Researcher: The target is a diguanylate cyclase from Thalassovita, possibly just one domain of it. Where does our nanobody sit?

Modeller: On a mostly helical surface that takes in the target's N-terminus and a nearby loop. All structures and outcomes here come from computation, not from experiment.

Researcher: The target sequence is: MSTSEALATALSDAVKAHSAWKMRLRRAATSKEQNLPVDTICRDDCCKFGKWLYALPADIRNTADAQKVRALHADFHKEAGHVAQQINDAQFSTALDYLNGDNYTNTSRDLTRAVAAWKLNVLVKQSA

The starting nanobody is: EVQLVESGGGLVQAGGSLRLSCVASGITISSHMMAWYRQPPGNERDWVATIWGGLIGYADSVKGRFTVSRDNAKNTLYLQMNSLEPEDTATYYCWDFETDIWGQGTLVTVSS

Predicted starting complex, target first:
């Protein structure tokens, strides 16, 4: 598997993994499942994709695409951590409202778009 | 079952050298993105080095002193650590991206 193919696969897996967060947090809020690991959830370096981003060799990590995704990924984990904290504080309806709100929705969408753009750039470069 | 097992840690004086090994079983790691991390006592786990095909990266604090390599025939990842300093004291972990599996770690203690 080439480096470009491996990059594209990791980026696709990241979109799938991060698109599932809204349902996970919604499920925790509706079932009133507290004791979420907020300290882990709010960090961008604890999930598989985050560890990947921080472990990239410099030639890849320092690209504009990688830097943009890293920043948006950090923003997303701050939002997810915020919701998880609301759930741990028994603020379940507030957490559900937040998941449907502009801050969470726009942050999630911006990350997905940046990852998709990076994947497209990898694939275009491969076919050139 | 997929496993990563680190070994080669121990007590060494400042300026000394150690070579860590990470033996993989249950997977073939030849093309995998793999990394070494370390966790100093009372601190968080920090990235040390990455190998991914022909691409290699190091943390600034270890550049020029540490070398990551892979022996595909032995399915083993290595970390050669030279010119060790007391700040290198940590439990060292190998990590495989594809499986998101960590080893159990090997303790390195560098005395002054």
């Amino acid at each position: 598997m080439s480096t470009s193919e491996a990059l594209a696969t990791a980026l696709s897996d990241a979109v799938k993994a991060h698109s599932a967060w809204k349902m996970r947090l919604r499920r925790a809020a509706t079932s009133k499942e507290q004791n979420l690991p907020v300290d882990t959830i709010c960090r961008d370096d604890c999930c598989k994709f985050g560890k990947w981003l921080y472990a990239l060799p410099a030639d890849i990590r320092n690209t504009a695409d990688a830097q943009k995704v890293r920043a948006l990924h950090a923003d997303f984990h701050k939002e997810a951590g915020h919701v998880a904290q609301q759930i741990n504080d028994a603020q379940f309806s507030t957490a559900l409202d937040y998941l449907n709100g502009d801050n969470y929705t726009n942050t999630s969408r911006d990350l997905t778009r940046a990852v998709a753009a990076w994947k497209l750039n990898v694939l275009v470069k491969q076919s050139a | 079952e997929v496993q990563l097992v680190e070994s080669g840690g121990g007590l060494v004086q400042a300026g000394g050298s150690l070579r860590l090994s990470c033996v993989a079983s249950g997977i073939t790691i030849s093309s995998h993105m793999m990394a070494w991390y370390r966790q100093p006592p009372g601190n968080e786990r920090d990235w040390v080095a990455t190998i991914w095909g022909g691409l290699i990266g190091y943390a600034d604090s270890v550049k020029g002193r540490f070398t990551v390599s892979r022996d595909n025939a032995k399915n083993t990842l290595y970390l050669q650590m030279n010119s060790l300093e007391p700040e290198d004291t940590a439990t060292y972990y190998c990590w495989d991206f594809e499986t998101d599996i960590w080893g159990q770690g090997t303790l390195v203690t560098v005395s002054s």

Numbering runs sequentially along each chain, with no antibody scheme. What does D100Y in CDR3 do?

Modeller: It ranks lower than the start. The binder's Asp100 lies against target Lys48 and forms a salt bridge with Lys51. Tyrosine gives up that charge, a likely reason the variant has no reliable pose.

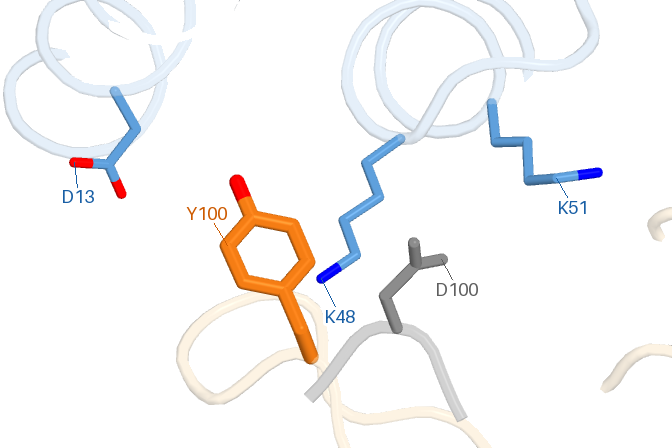
D100Y is shown with the old side chain gray, the new one orange, and target Asp13, Lys48 and Lys51 blue. Throughout, dashed lines are the polar contacts of just the one model drawn; the text counts only contacts that most of the models share.

Researcher: And H32L in CDR1?

Modeller: This variant is inferior by the score. The binder's His32 has no consistent contact with the target, so the contacts don't explain why leucine leaves the placement uncertain.

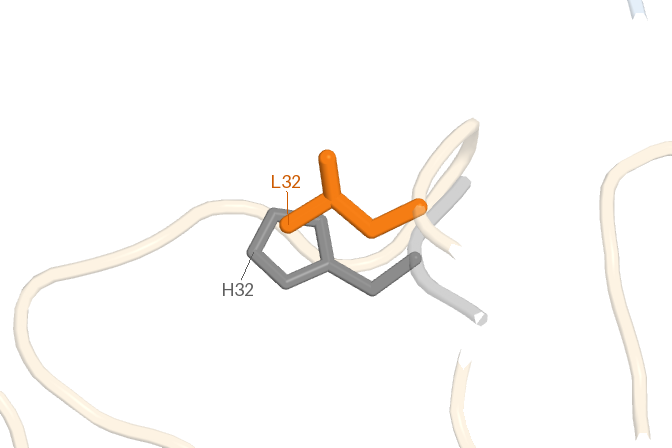
H32L is shown with no target residue near enough to draw.

Researcher: What about A35D, also in CDR1?

Modeller: It is predicted to impair binding. The binder's Ala35 only grazes target Ala55. The variant's pose is unresolved, perhaps because a larger, charged group is hard to accommodate there.

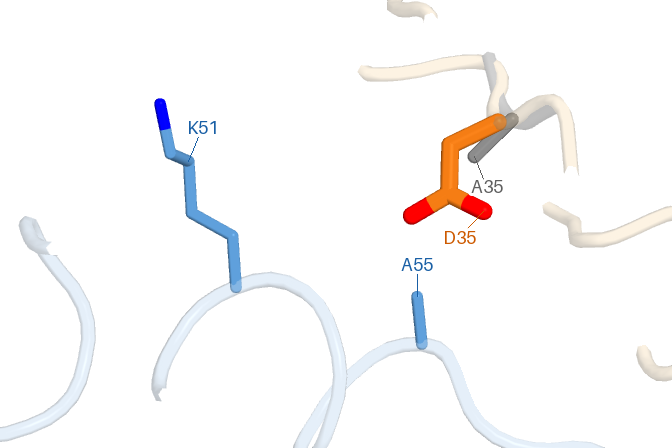
A35D is overlaid on the earlier pose beside target Lys51 and Ala55.

Researcher: How do F97P and D100K fare together in CDR3?

Modeller: They rank lower, without a dependable pose. The binder's Phe97 rests on target Ala10, Lys48 and Trp52. Proline removes that ring and constrains the backbone, while lysine at 100 would face the like-charged target Lys51. Either could be responsible.

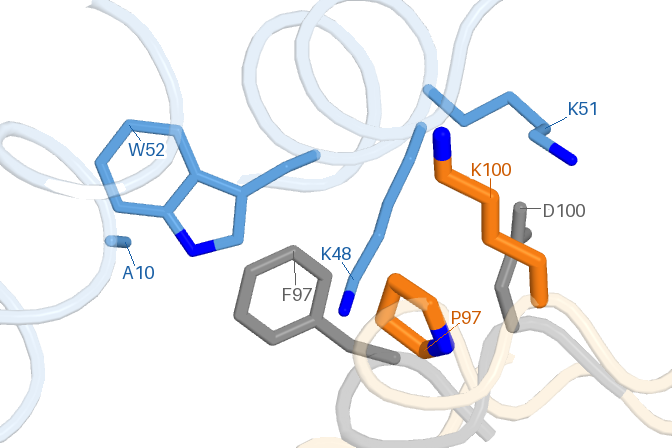
F97P and D100K are overlaid on the earlier pose near target Ala10, Lys48, Lys51 and Trp52.

Researcher: What happens with W95S in CDR3?

Modeller: The ranking falls. The binder's Trp95 covers target Lys51 and Trp52. Serine is probably too small to replace that surface, and no convincing complex emerges.

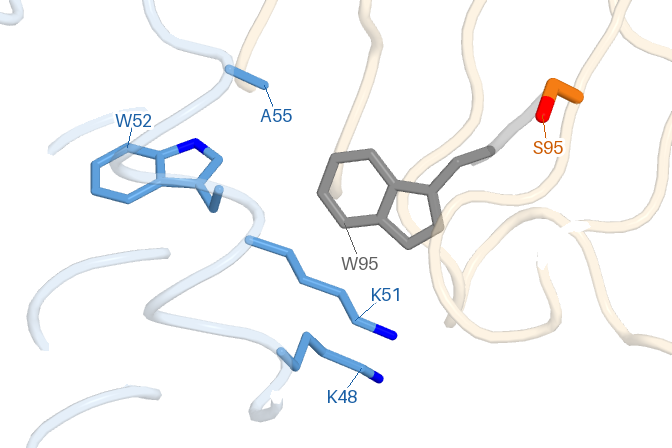
W95S is shown near target Lys48, Lys51, Trp52 and Ala55.

Researcher: And L55Q in CDR2?

Modeller: By the score, it is inferior. The binder's Leu55 nestles against target Pro57 and Ile60. A polar amide presumably suits that greasy patch poorly, and the pose becomes uncertain.

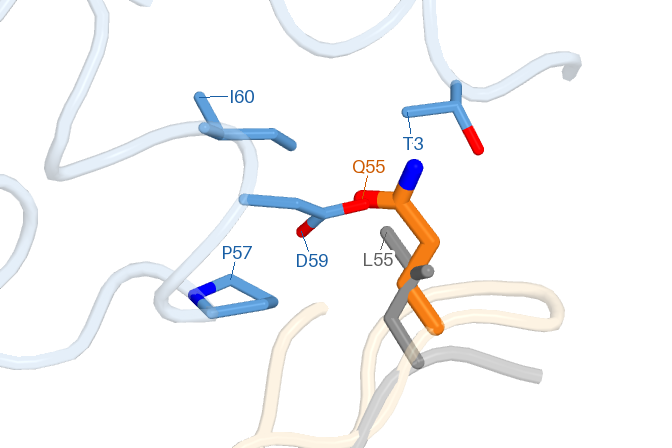
L55Q is shown near target Thr3, Pro57, Asp59 and Ile60.

Researcher: What does E98Q do in CDR3?

Modeller: It ranks higher and becomes the running best. Binder residue 98 hydrogen-bonds to target Lys48 through its backbone, which glutamine does just as glutamate did. Elsewhere, the binder's Thr50 stops packing against target Ala55. These contacts don't account for the gain.

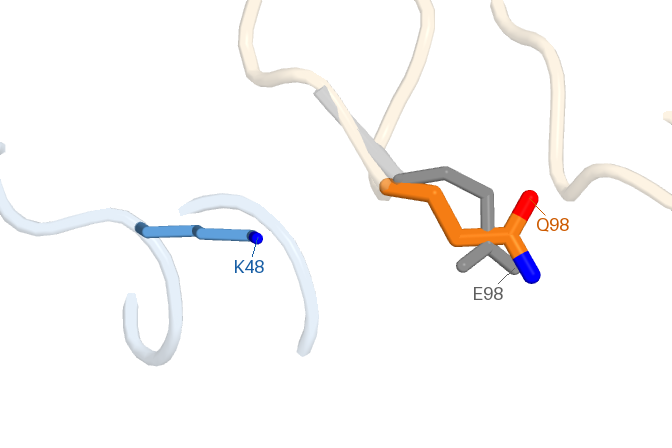
E98Q is shown beside target Lys48.

Researcher: With Gln98 carried forward, what about L55F?

Modeller: It ranks far below the running best. Leucine's fit against target Pro57 and Ile60 gives way to an unreliable pose. Phenylalanine is hydrophobic too, so its bulk or flat shape may be the problem.

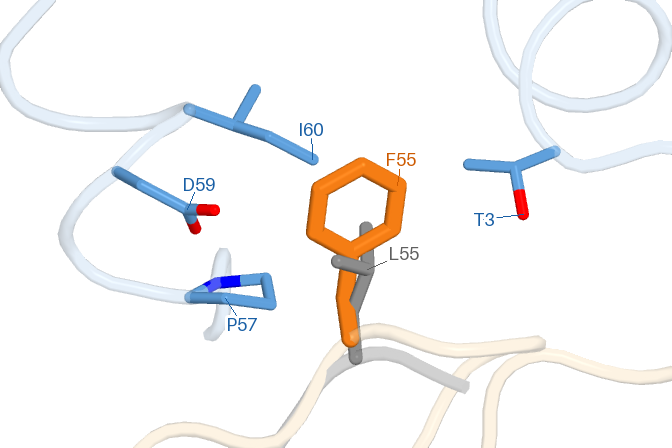
L55F is shown near target Thr3, Pro57, Asp59 and Ile60.

Researcher: And T50I in CDR2?

Modeller: That is predicted to impair binding greatly. The binder's Thr50 hydrogen-bonds to the backbone of target Ala55 and touches Pro57. Isoleucine lacks the hydroxyl and adds bulk, and either might explain why the placement is unsettled.

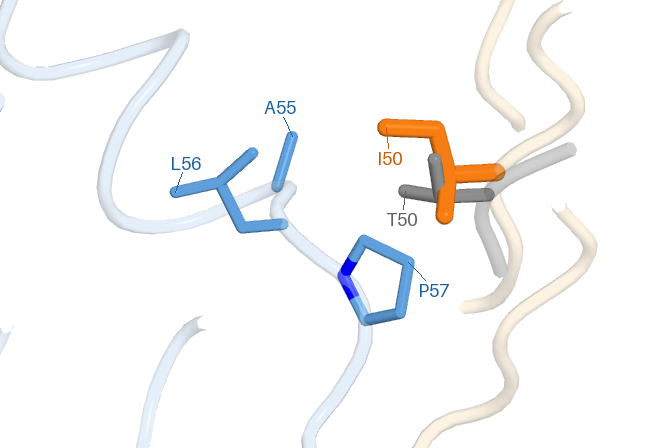
T50I is shown beside target Ala55, Leu56 and Pro57.

Researcher: How about M33Y in CDR1 with W52Y in CDR2?

Modeller: The pair is far inferior by the score. The binder's Met33 sits against target Trp52, Ala55 and Leu56, while the binder's own Trp52 meets target Ala6, Leu7, Leu56 and Ile60. Both hydrophobic contacts are changed at once and no clear pose results, so I can't apportion the loss.

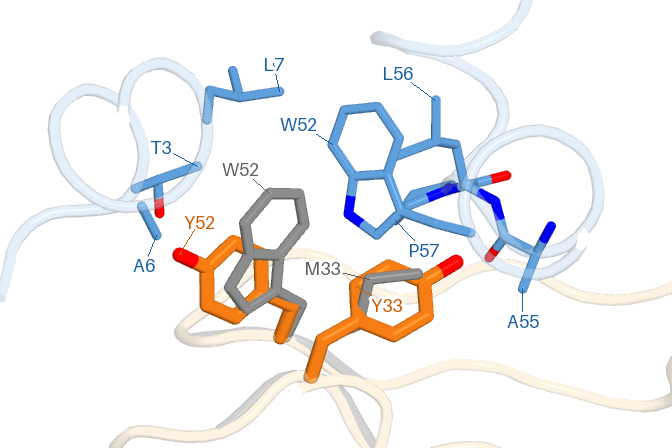
M33Y and W52Y are overlaid on the earlier pose near target Ala6, Leu7, Trp52, Ala55 and Leu56.

Researcher: And W52Y alone?

Modeller: It ranks far lower, again without a trustworthy pose. Tyrosine may bring a hydroxyl into the nonpolar patch around target Leu7 and Ile60. This substitution is enough for a large loss, so the effect of M33Y remains unknown.

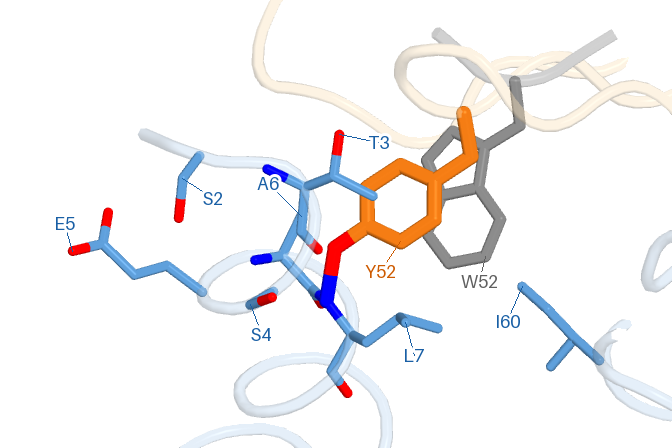
W52Y is shown near target Thr3, Ala6, Leu7 and Ile60.

Researcher: What about T50V?

Modeller: The ranking drops steeply. Valine is nearly threonine's shape but cannot offer a side-chain hydrogen bond to the backbone of target Ala55, and the complex is poorly defined. Together with T50I, this suggests the hydroxyl is what matters.

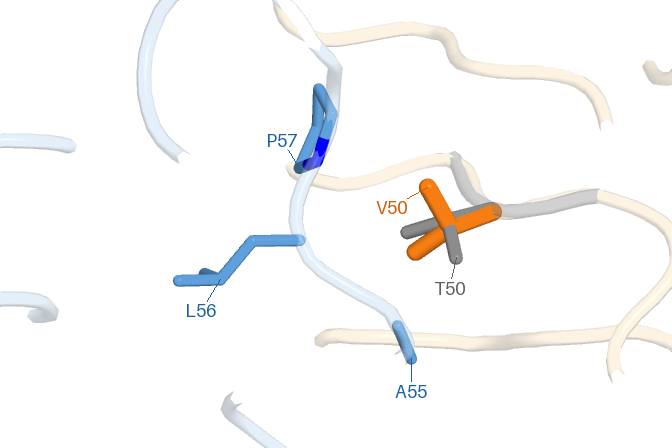
T50V is overlaid on the earlier pose beside target Ala55, Leu56 and Pro57.

Researcher: What does I56T do in CDR2?

Modeller: It ranks about level with the running best and is not kept. Both side chains merely brush target Pro57, suggesting a peripheral position. The binder's Thr50 gains contact with target Ala55, and its Trp95 with target Trp52, to no evident benefit.

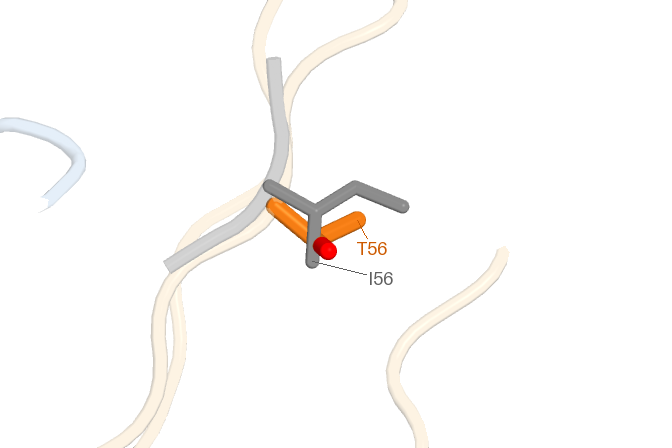
I56T is shown with no target residue close enough to draw.

Researcher: And L55M?

Modeller: Methionine ranks lower. It keeps leucine's contacts with target Pro57 and Ile60 and also reaches Thr3. The extra contact doesn't help, possibly because a flexible, unbranched chain fits less snugly.

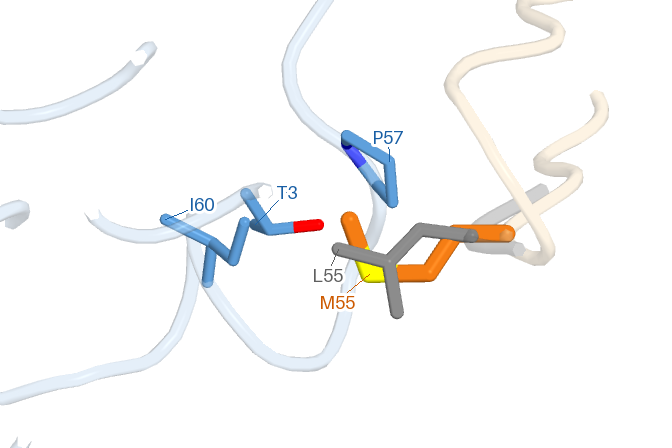
L55M is shown beside target Thr3, Pro57 and Ile60.

Researcher: What happens with F97Y?

Modeller: It is predicted to improve binding, and joins Gln98 in the running best. The ring still lies on target Ala10, Lys48 and Trp52, and the binder's Thr50 regains contact with target Ala55. The added hydroxyl has no hydrogen-bond partner on the target in this model, so the cause is unclear.

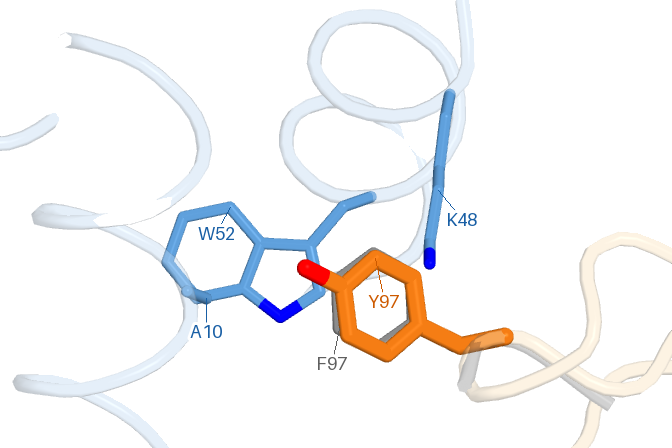
F97Y is shown beside target Ala10, Lys48 and Trp52.

Researcher: From there, how do Y97L and D100R fare?

Modeller: They rank much lower, and the binder's position is in doubt. Leucine removes the ring from target Ala10, Lys48 and Trp52, while arginine puts positive charge where aspartate paired with target Lys51. Their effects can't be separated.

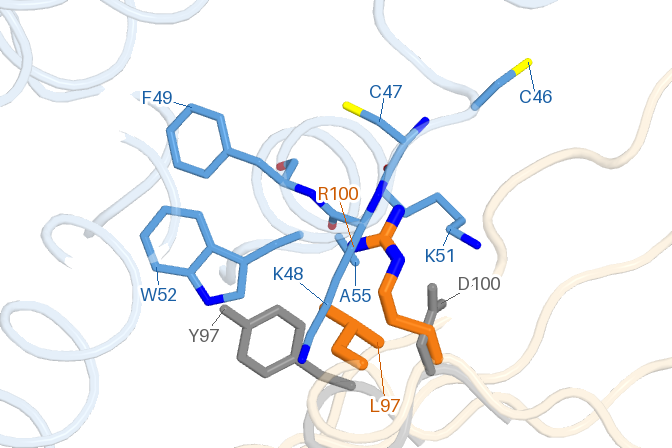
Y97L and D100R are overlaid on the earlier pose near target Lys48, Lys51, Trp52 and Ala55.

Researcher: And L55I?

Modeller: By the score, it is far inferior. In the running best, the binder's Leu55 touches target Pro57. Isoleucine keeps that and adds Thr3, but the binder's Thr50 loses its packing against target Ala55. Branching nearer the backbone may shift CDR2, though the contacts hardly explain so large a drop.

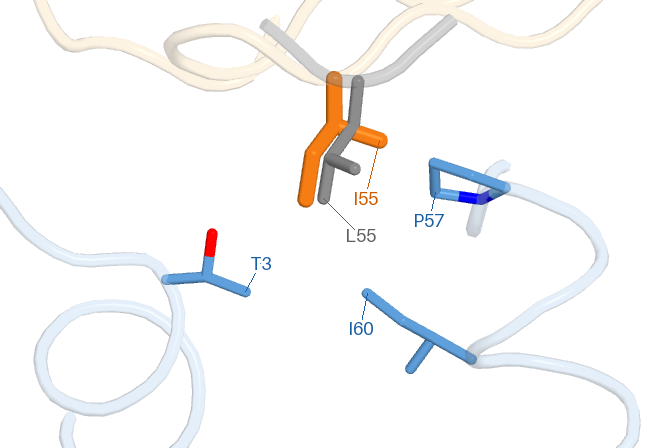
L55I is shown beside target Thr3, Pro57 and Ile60.

Researcher: What about H32L combined with W52M?

Modeller: This variant ranks far higher and becomes the running best. Where histidine had no lasting contact, the binder's Leu32 lies against target Met1, Ala6 and Thr9. Its Met52 keeps tryptophan's contacts with target Ala6, Leu7, Trp52 and Leu56, but not Ile60.

Elsewhere, the binder's Tyr97 gains a hydrogen bond to target Asp13, its Trp47 gains one to the backbone of target Ala55, and its Trp95 packs against target Trp52. Its Thr50 loses packing against Ala55. Perhaps the slimmer methionine lets the binder settle so that leucine reaches the N-terminal helix. But H32L alone ranked lower in the starting design, and W52M is never tested alone, so the credit belongs to the pair.

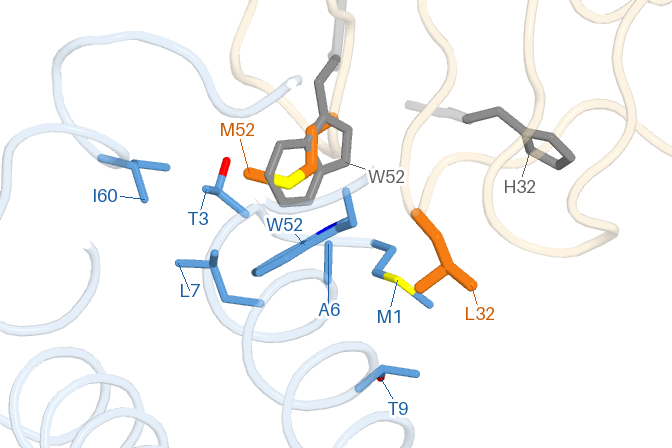
H32L and W52M are shown near target Met1, Ala6, Leu7, Thr9, Trp52 and Ile60.

Researcher: On that design, what do Y97F and D100E do?

Modeller: They are predicted to impair binding severely. Phe97 loses tyrosine's hydrogen bonds to target Asp13 and Lys48, and moves from Ala10 and Lys48 to Lys51 and Ala55, staying on Trp52. Glu100 still touches target Lys48 but lacks the Lys51 salt bridge, despite keeping the charge.

The binder's Leu32 also leaves target Ala6 and Thr9, its Trp47 loses the bond to Ala55, and its Met52 picks up Pro57. The whole interface seems to shift, and either substitution could be the cause.

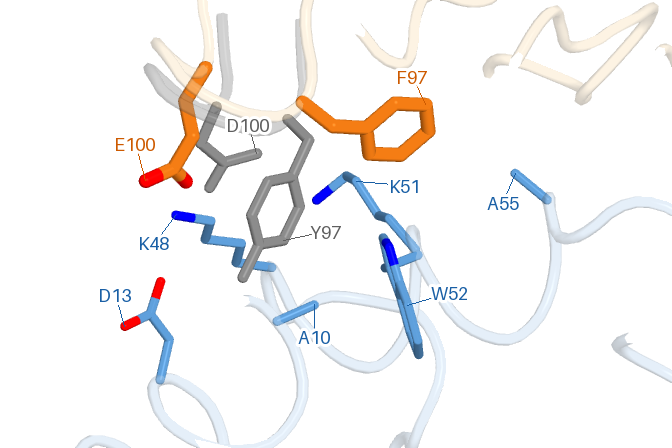
Y97F and D100E are shown near target Ala10, Asp13, Lys48, Lys51, Trp52 and Ala55.

Researcher: Which design is best overall?

Modeller: The one carrying H32L, W52M, F97Y and E98Q. It ranks far above the start, and its interface is predicted with confidence.

Its sequence is: EVQLVESGGGLVQAGGSLRLSCVASGITISSLMMAWYRQPPGNERDWVATIMGGLIGYADSVKGRFTVSRDNAKNTLYLQMNSLEPEDTATYYCWDYQTDIWGQGTLVTVSS

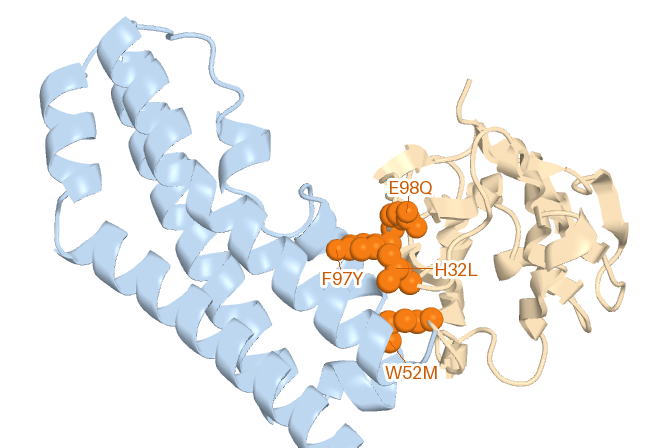
The final complex is shown with the target pale blue, the binder pale orange, and side chains that differ from the start as orange spheres.

Researcher: So what does this target want from a binder?

Modeller: The predictions favor hydrophobic side chains of particular shapes, held by a few polar anchors. Binder Leu32 and Met52, taken together, cover the target's N-terminal helix. Met33 and the large Trp95 meet target Trp52, and Leu55 fits Pro57 and Ile60 better than any replacement tried.

For polar contacts, they favor threonine at binder position 50 for the backbone of target Ala55, and aspartate at 100 for Lys51. Tyrosine at 97 supplies a ring for target Trp52 and, in the final design, a bond to Asp13. Glutamine is preferred to glutamate at 98, for unclear reasons.

They disfavor aspartate at binder position 35, tyrosine at 52, serine at 95 and losing the hydroxyl at 50. Every variant that replaces Asp100 also ranks lower, though only tyrosine is tested there on its own.